Nanobody substitutions against ferrous iron transport protein A

The target is ferrous iron transport protein A from Eubacteriales: MTLAEGNIDKKYVVEQVNLPITLEKRMESLGMTIGSKVTLLQQKRNKTSVILIRGTKFAIGRDVASNIYVREA

The starting nanobody, numbered sequentially rather than by an antibody scheme, is: EVQLVESGGRLVRTGGSLRLSCAASGSYSIIDGAGWFRQAPGKEREVVALFDLNTDATWHADFVKGRFTISRDNAKNTVYLQMNSLKPEDTAVYYCAADGLDTGKDYWGQGTQVTVSS

A model of the two together, with the target as the first chain:
């Protein structure tokens, strides 16, 4: 499943990231690697998602969330 | 929509220093991160350093730690890579890159050649 399909306040484990290399590497540097836990905190009307990784919140667009593949933690 | 222009690549001697610059223009308000990548002939492109434009957090690959420093000019839309203690293995084309978390897109400059002689 993708992170865009996730439920608010649910925890996920990252299985695959299918993003452009610059964004992939920057997200890795912020703590998103395969096996990392991600919590979906909010999903706005414009499909922007707020996620939590290692205690830090990030706002990501729908296309980004749709390219992060996850499983339930 | 976003244009990145690198400058500063040149021939330097082992142990020398060099500063690369990357100027952003166009619709750069959609950019959340910037960084430097490099590619030597016959090798895959590899990440060198990253900069988070919203938090000013930096990240450097282990193979450049203590030698290279990424920074930016707050008054201009320019990102720098200060390269010290250069080695022949640092010889590569260095690319400036940027990305946006909202759009999920990345942007690349044309590359600038850095050559480190023995």
């Amino acid at each position: 499943m993708t992170l865009a399909e996730g439920n608010i306040d649910k925890k996920y484990v990252v299985e695959q990231v299918n993003l452009p290399i610059t964004l992939e590497k920057r997200m890795e540097s912020l703590g998103m690697t395969i096996g990392s836990k991600v919590t979906l905190l909010q999903q706005k009307r414009n499909k922007t998602s707020v996620i939590l990784i290692r205690g830090t919140k990030f706002a990501i667009g729908r296309d980004v969330a749709s390219n992060i593949y996850v499983r339930e933690a | 929509e976003v244009q990145l222009v690198e400058s500063g690549g040149r021939l330097v001697r082992t142990g020398g220093s060099l500063r690369l610059s990357c100027a952003a223009s166009g619709s750069y308000s959609i950019i959340d991160g910037a960084g430097w990548f490099r590619q030597a002939p016959g090798k895959e492109r590899e990440v060198v350093a990253l900069f988070d434009l919203n938090t000013d957090a930096t990240w450097h690959a282990d193979f450049v730690k203590g030698r290279f420093t990424i920074s930016r000019d707050n008054a201009k839309n320019t990102v720098y890579l200060q390269m010290n203690s250069l080695k022949p293995e640092d010889t590569a084309v260095y690319y400036c890159a940027a990305d946006g978390l909202d759009t999920g897109k990345d942007y690349w400059g044309q590359g600038t050649q850095v050559t480190v002689s023995s």

Every structure here is modeled, and every statement about binding is a prediction drawn from those models, not a measurement.

Trial 1 makes D52N in CDR2 of the starting nanobody, our first working design. Carrying it, the binder is predicted to bind far worse. D52 forms a salt bridge with target R26, while the variant cannot be placed reliably on the target. Asparagine keeps the shape of aspartate without its charge, so the charge seems to matter in this sequence. D52 stays.

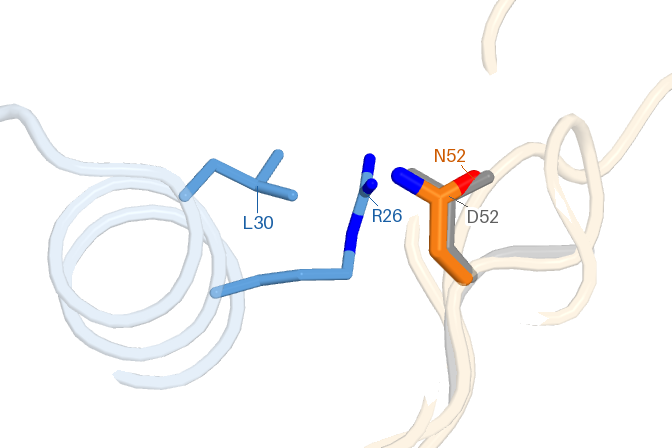
D52N laid onto the earlier pose, with the old side chain gray, the new one orange, and target R26 and L30 blue. The close-ups each come from a single predicted structure, whose polar contacts are dashed; some don't hold up in repeat predictions, and the text doesn't count them.

Trial 2 makes L101W in CDR3. This variant is predicted to engage the target about as strongly as the working design. Leucine rests against target L23, M27 and I60; tryptophan gives up L23 and adds R26, L30 and F58. Both keep a hydrogen bond between their backbone and that of target G61. The site apparently accepts a larger nonpolar group without rewarding it, and leucine is retained.

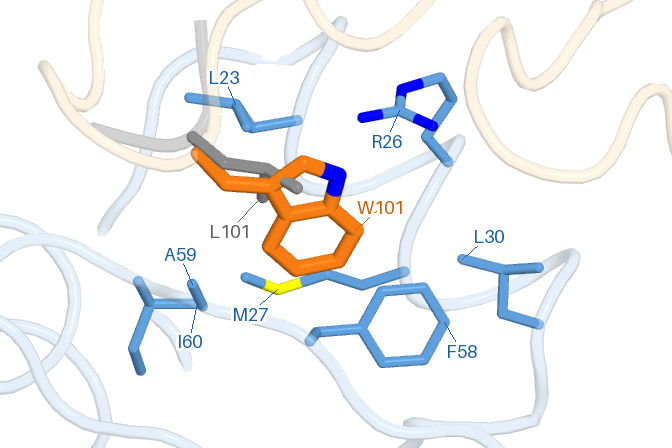
L101W among target L23, R26, M27, L30, F58 and I60.

Trial 3 tests L101E, which in silico should sharply lower affinity. The leucine's nonpolar contacts give way to a model with no dependable binding mode. Burying a carboxylate among target L23, M27 and I60 would strip it of water, a likely cause of the loss. The substitution is dropped.

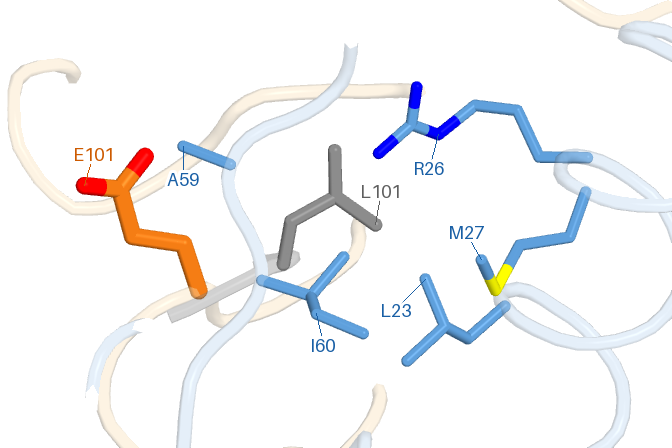
L101E laid onto the earlier pose, near target L23, M27 and I60.

Trial 4 makes D102L in CDR3, and the model says it strengthens the interface. Aspartate only grazes target T48 and G61, whereas leucine settles against A59 and I60 on a target strand. Replacing a charge with a hydrocarbon side chain plausibly suits these nonpolar neighbors. D102L enters the working design.

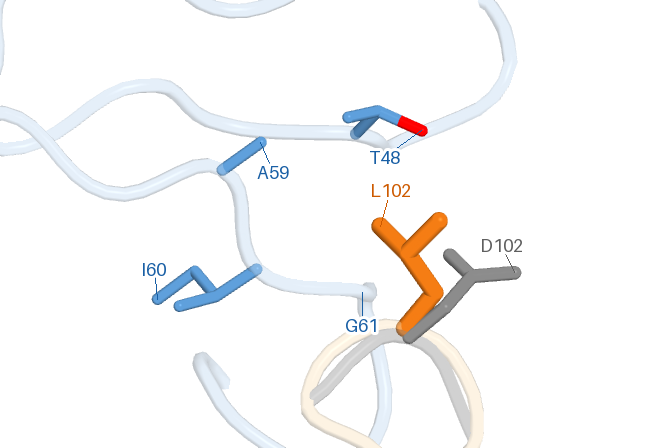
D102L beside target T48, A59, I60 and G61.

Trial 5 tests L102I. With it, predicted binding holds about steady. Isoleucine meets the same target residues as leucine, A59 and I60, so moving the side chain's branch appears to make little difference here. The working design keeps L102.

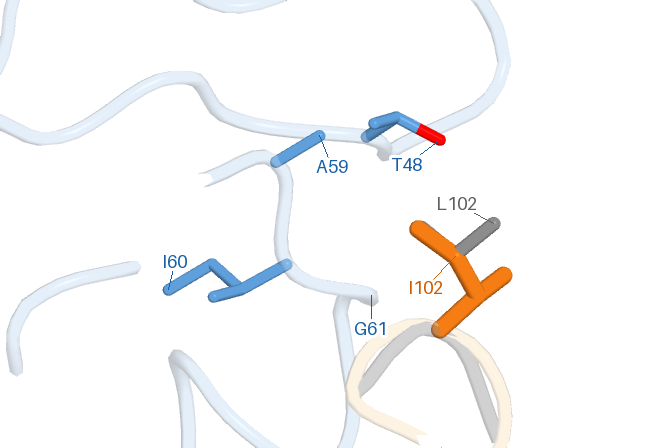
L102I beside target T48, A59, I60 and G61.

Trial 6 makes A97E at the start of CDR3. Carrying it, the binder is expected to bind far worse than the working design. The alanine methyl sits against target T22, and the variant has no trustworthy placement. Glutamate is probably too long, or too costly to bury, in that spot. Alanine stays.

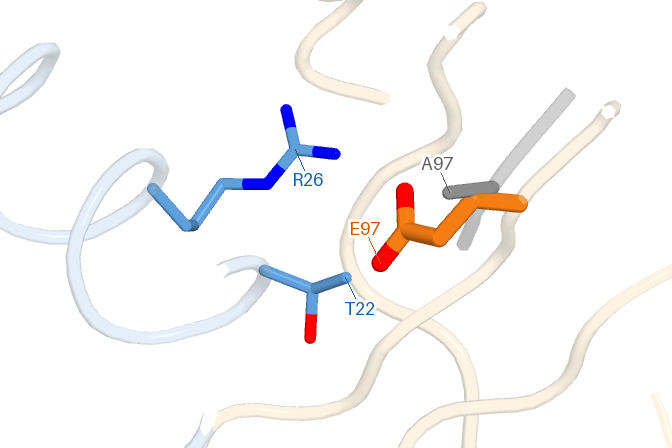
A97E near target T22 and R26.

Trial 7 makes G100S in CDR3. This variant is predicted to engage the target more strongly than the working design. Glycine and serine both merely brush target L23, so the contacts do not explain the gain. Serine allows fewer backbone conformations and may help hold the loop in shape. G100S is carried forward alongside L102.

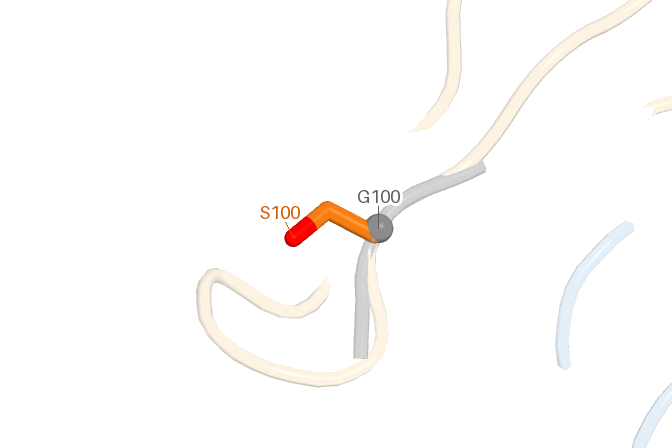
G100S, with no target residue close enough to be drawn.

Trial 8 makes G33W in CDR1, which in silico should greatly lower affinity. Glycine lies just within reach of target R26, and with tryptophan the model finds no convincing complex. The likely trouble is crowding, since a position with little contact need not have room for a large ring. Glycine is kept.

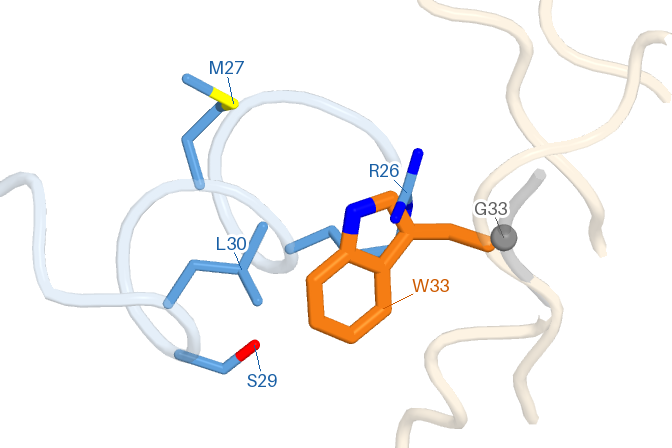
G33W laid onto the earlier pose, near target R26, M27, S29 and L30.

Trial 9 tests L102I again, and the model says it strengthens the interface. Both side chains still lie against target A59 and I60, so the contacts offer no explanation. The only sequence difference from trial 5 is the binder's S100, which may present position 102 in a way that favors isoleucine. The working design now carries S100 and I102.

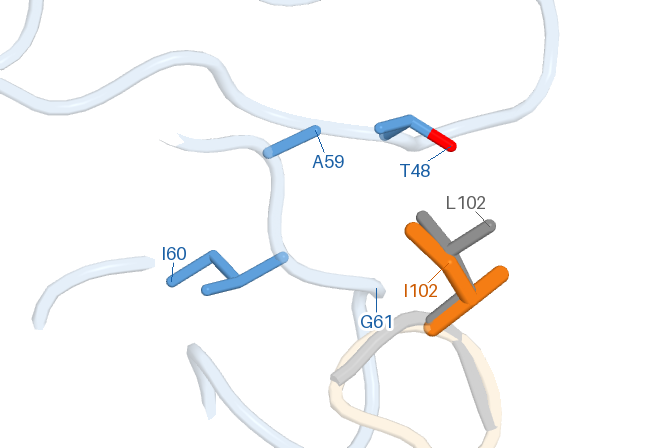
L102I with target T48, A59, I60 and G61.

Trial 10 makes D99A in CDR3. With it, predicted binding weakens greatly. Aspartate contacts target T22, L23 and R26 and forms a salt bridge with the arginine; alanine keeps only T22 and L23. Elsewhere, binder D106 gains hydrogen bonds to the backbone of target I21, T22 and L23, while binder W108 loses contact with T22. The new bonds apparently cannot make up for the lost charge pair. D99 stays.

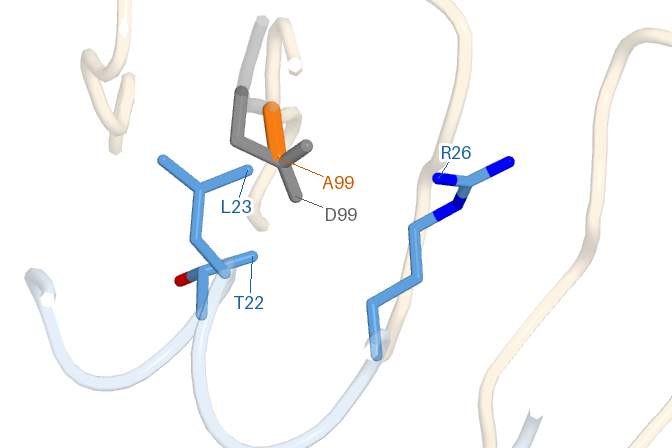
D99A beside target T22, L23 and R26.

Trial 11 makes D32E in CDR1. Carrying it, the binder is predicted to bind much like the working design. At this stage D32 has a salt bridge and a backbone hydrogen bond to target R26. Glutamate makes no lasting target contact, and binder D99 also loses touch with target T22. These interactions seem dispensable, perhaps because other acidic residues already attend to the arginine. D32 is retained.

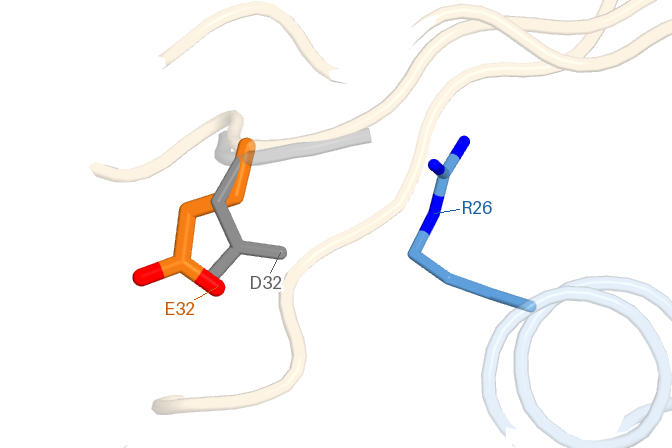
D32E near target R26.

Trial 12 returns to D52N. This variant is predicted to engage the target more strongly than the working design. The salt bridge from position 52 disappears, and asparagine only skims target R26 and L30. Binder D32 also loses both its bonds to R26, and binder D99 its contact with target T22. In exchange, the backbones of binder A34 and F51 form hydrogen bonds with R26.

One reading is that the arginine finds a better arrangement among backbone groups while keeping D99 as its charged partner. The same substitution fares badly in trial 1, before S100 and I102 are present, so its effect appears to depend on the surrounding sequence. We cannot say which of the two makes the difference. D52N joins the working design.

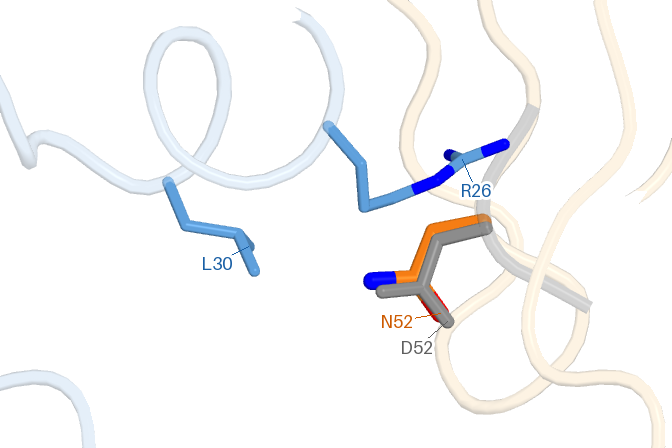
D52N beside target R26 and L30.

Trial 13 tests D99Q, which in silico should lower affinity steeply. Aspartate touches target L23 and pairs with R26, whereas the variant yields no reliable complex. Glutamine can form hydrogen bonds but is neutral. Taken with D99A, this suggests that the negative charge is what matters, and D99 remains.

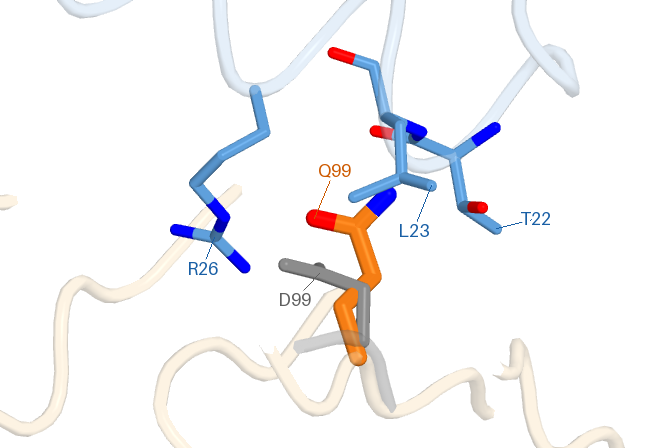
D99Q laid onto the earlier pose, near target T22, L23 and R26.

Trial 14 makes L50E in CDR2, and the model says it severely weakens the interface. Leucine lies along target K25 and R26; the variant's placement is uncertain. An acid might look attractive beside two basic residues, but lysine and arginine have long hydrocarbon stems, and these are probably what the leucine covers. L50 is kept.

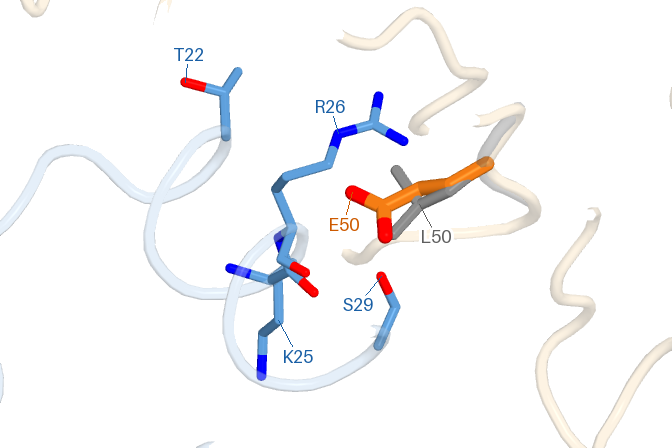
L50E laid onto the earlier pose, near target T22, K25, R26 and S29.

Trial 15 makes D106L in CDR3. With it, predicted binding weakens sharply. Aspartate sits against target T22 and hydrogen-bonds to it, while the variant has no credible bound arrangement. A leucine side chain cannot accept that bond, which likely accounts for the loss. The same exchange helps at position 102, where the partners are nonpolar. D106 stays.

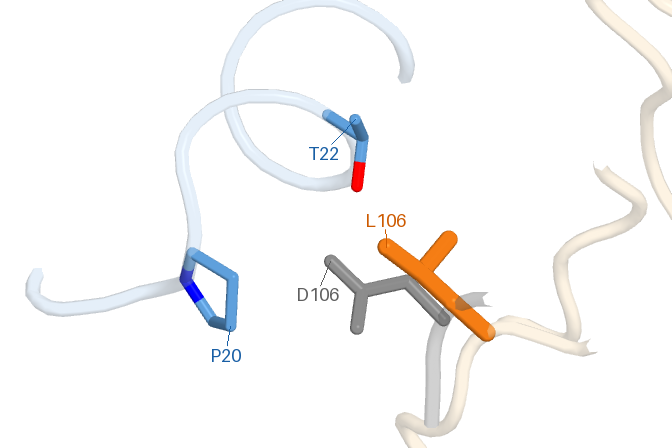
D106L beside target P20 and T22.

Trial 16 tests L101V. Carrying it, the binder is expected to bind far worse than the working design. Leucine now contacts target R26 and M27 and keeps its backbone bond to G61; with valine, the model cannot settle on a complex. Valine is shorter and branches next to the backbone, so it may fall short of the target helix or disturb that bond. Leucine is retained.

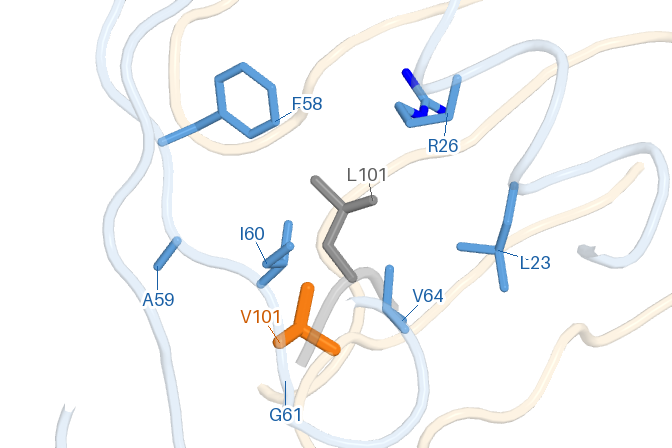
L101V laid onto the earlier pose, near target L23, R26, F58, I60 and G61.

Trial 17 makes G104P in CDR3. This variant is predicted to engage the target far less strongly than the working design. Glycine has only glancing contact with target L23 and V64, and the variant cannot be positioned with confidence, so contacts explain little. Proline's ring may forbid a loop shape that glycine permits. G104 stays.

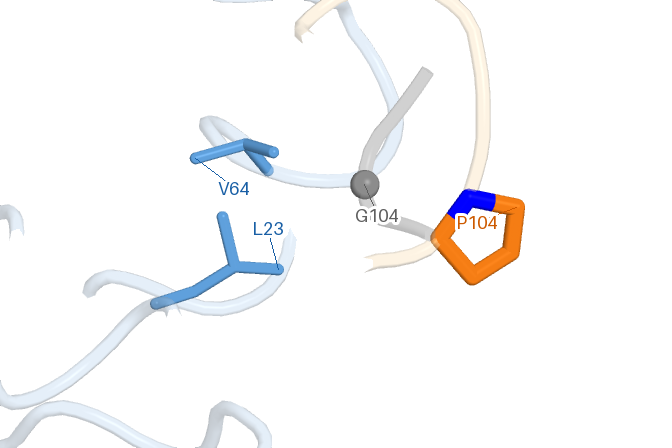
G104P laid onto the earlier pose, near target L23 and V64.

Trial 18 tests A97K, which in silico should greatly reduce affinity. Alanine now makes only slight contact with target T22, yet lysine leaves no dependable binding mode. Since glutamate also fares badly here, the problem is probably bulk or a buried charge of either sign. Alanine is kept.

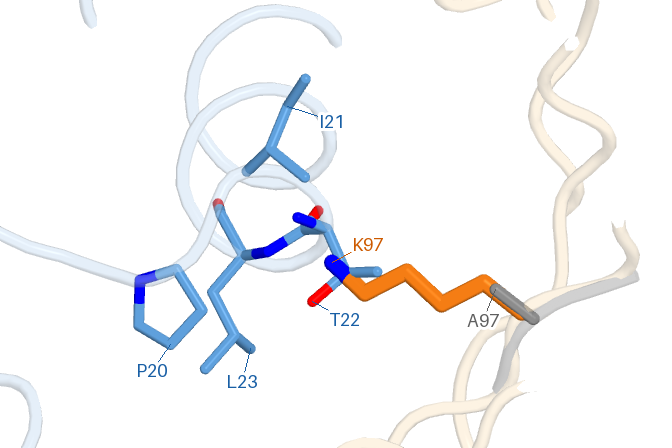
A97K laid onto the earlier pose, near target P20, I21, T22 and L23.

Trial 19 repeats L101E, and the model says it drastically weakens the interface. Leucine contacts target R26 and M27 and bonds through its backbone to G61, while the variant again has no reliable placement. Even with an arginine nearby, this largely nonpolar site seems to reject an acid in both backgrounds. L101 stays.

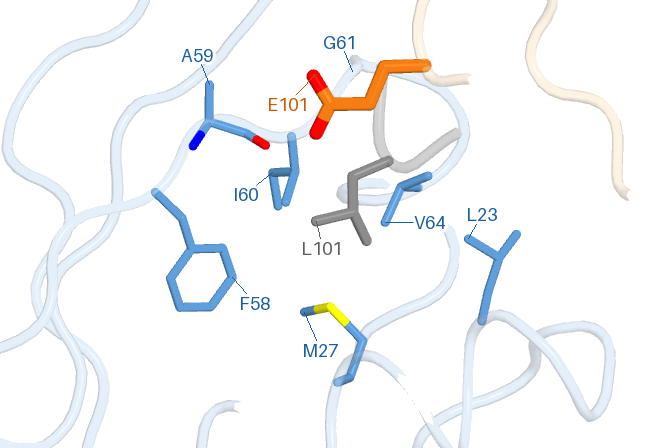
L101E laid onto the earlier pose, near target L23, M27, F58, I60 and V64.

The best design overall is the working design from trial 12, which differs from the start by D52N/G100S/D102I and is predicted to bind far better. Its sequence is: EVQLVESGGRLVRTGGSLRLSCAASGSYSIIDGAGWFRQAPGKEREVVALFNLNTDATWHADFVKGRFTISRDNAKNTVYLQMNSLKPEDTAVYYCAADSLITGKDYWGQGTQVTVSS

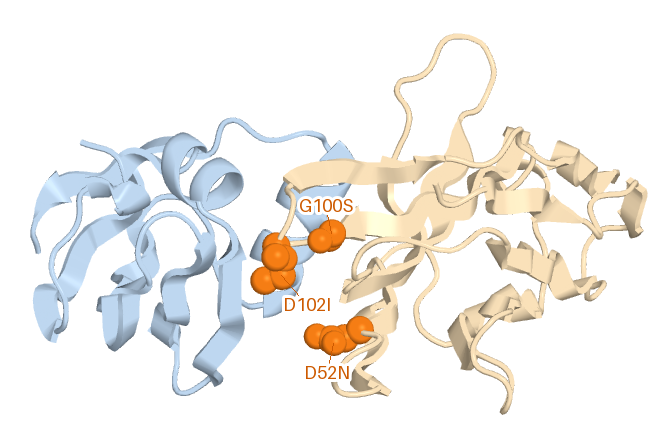
The whole final complex, with the target pale blue, the binder pale orange, and the side chains of D52N/G100S/D102I as orange spheres.

The predictions favor a binder organized around target R26. Binder D99 supplies the negative charge, the backbones of A34 and F51 supply hydrogen bonds, and L50 offers a nonpolar surface to that arginine and to target K25. More acid is not automatically better: neutral asparagine is preferred at binder position 52, though only in the background that has S100 and I102.

In CDR3, the predictions favor serine over glycine at 100, a nonpolar side chain with at least leucine's reach at 101, and isoleucine at 102 against target A59 and I60. The backbone at 101 bonds to target G61, and binder D106 provides a polar partner for target T22. The remaining modeled contacts, which no trial tests directly, come from binder F37 and W108 on target I21 and T22, binder V47 on target K25, and binder W59 on target S29.

In the binder, the predictions argue against removing the acid at 99 or 106, placing glutamate at 50 or 101, or shortening 101 to valine. They also disfavor a long charged side chain at 97, tryptophan at 33 and proline at 104, all positions where a small residue seems to matter despite making little contact.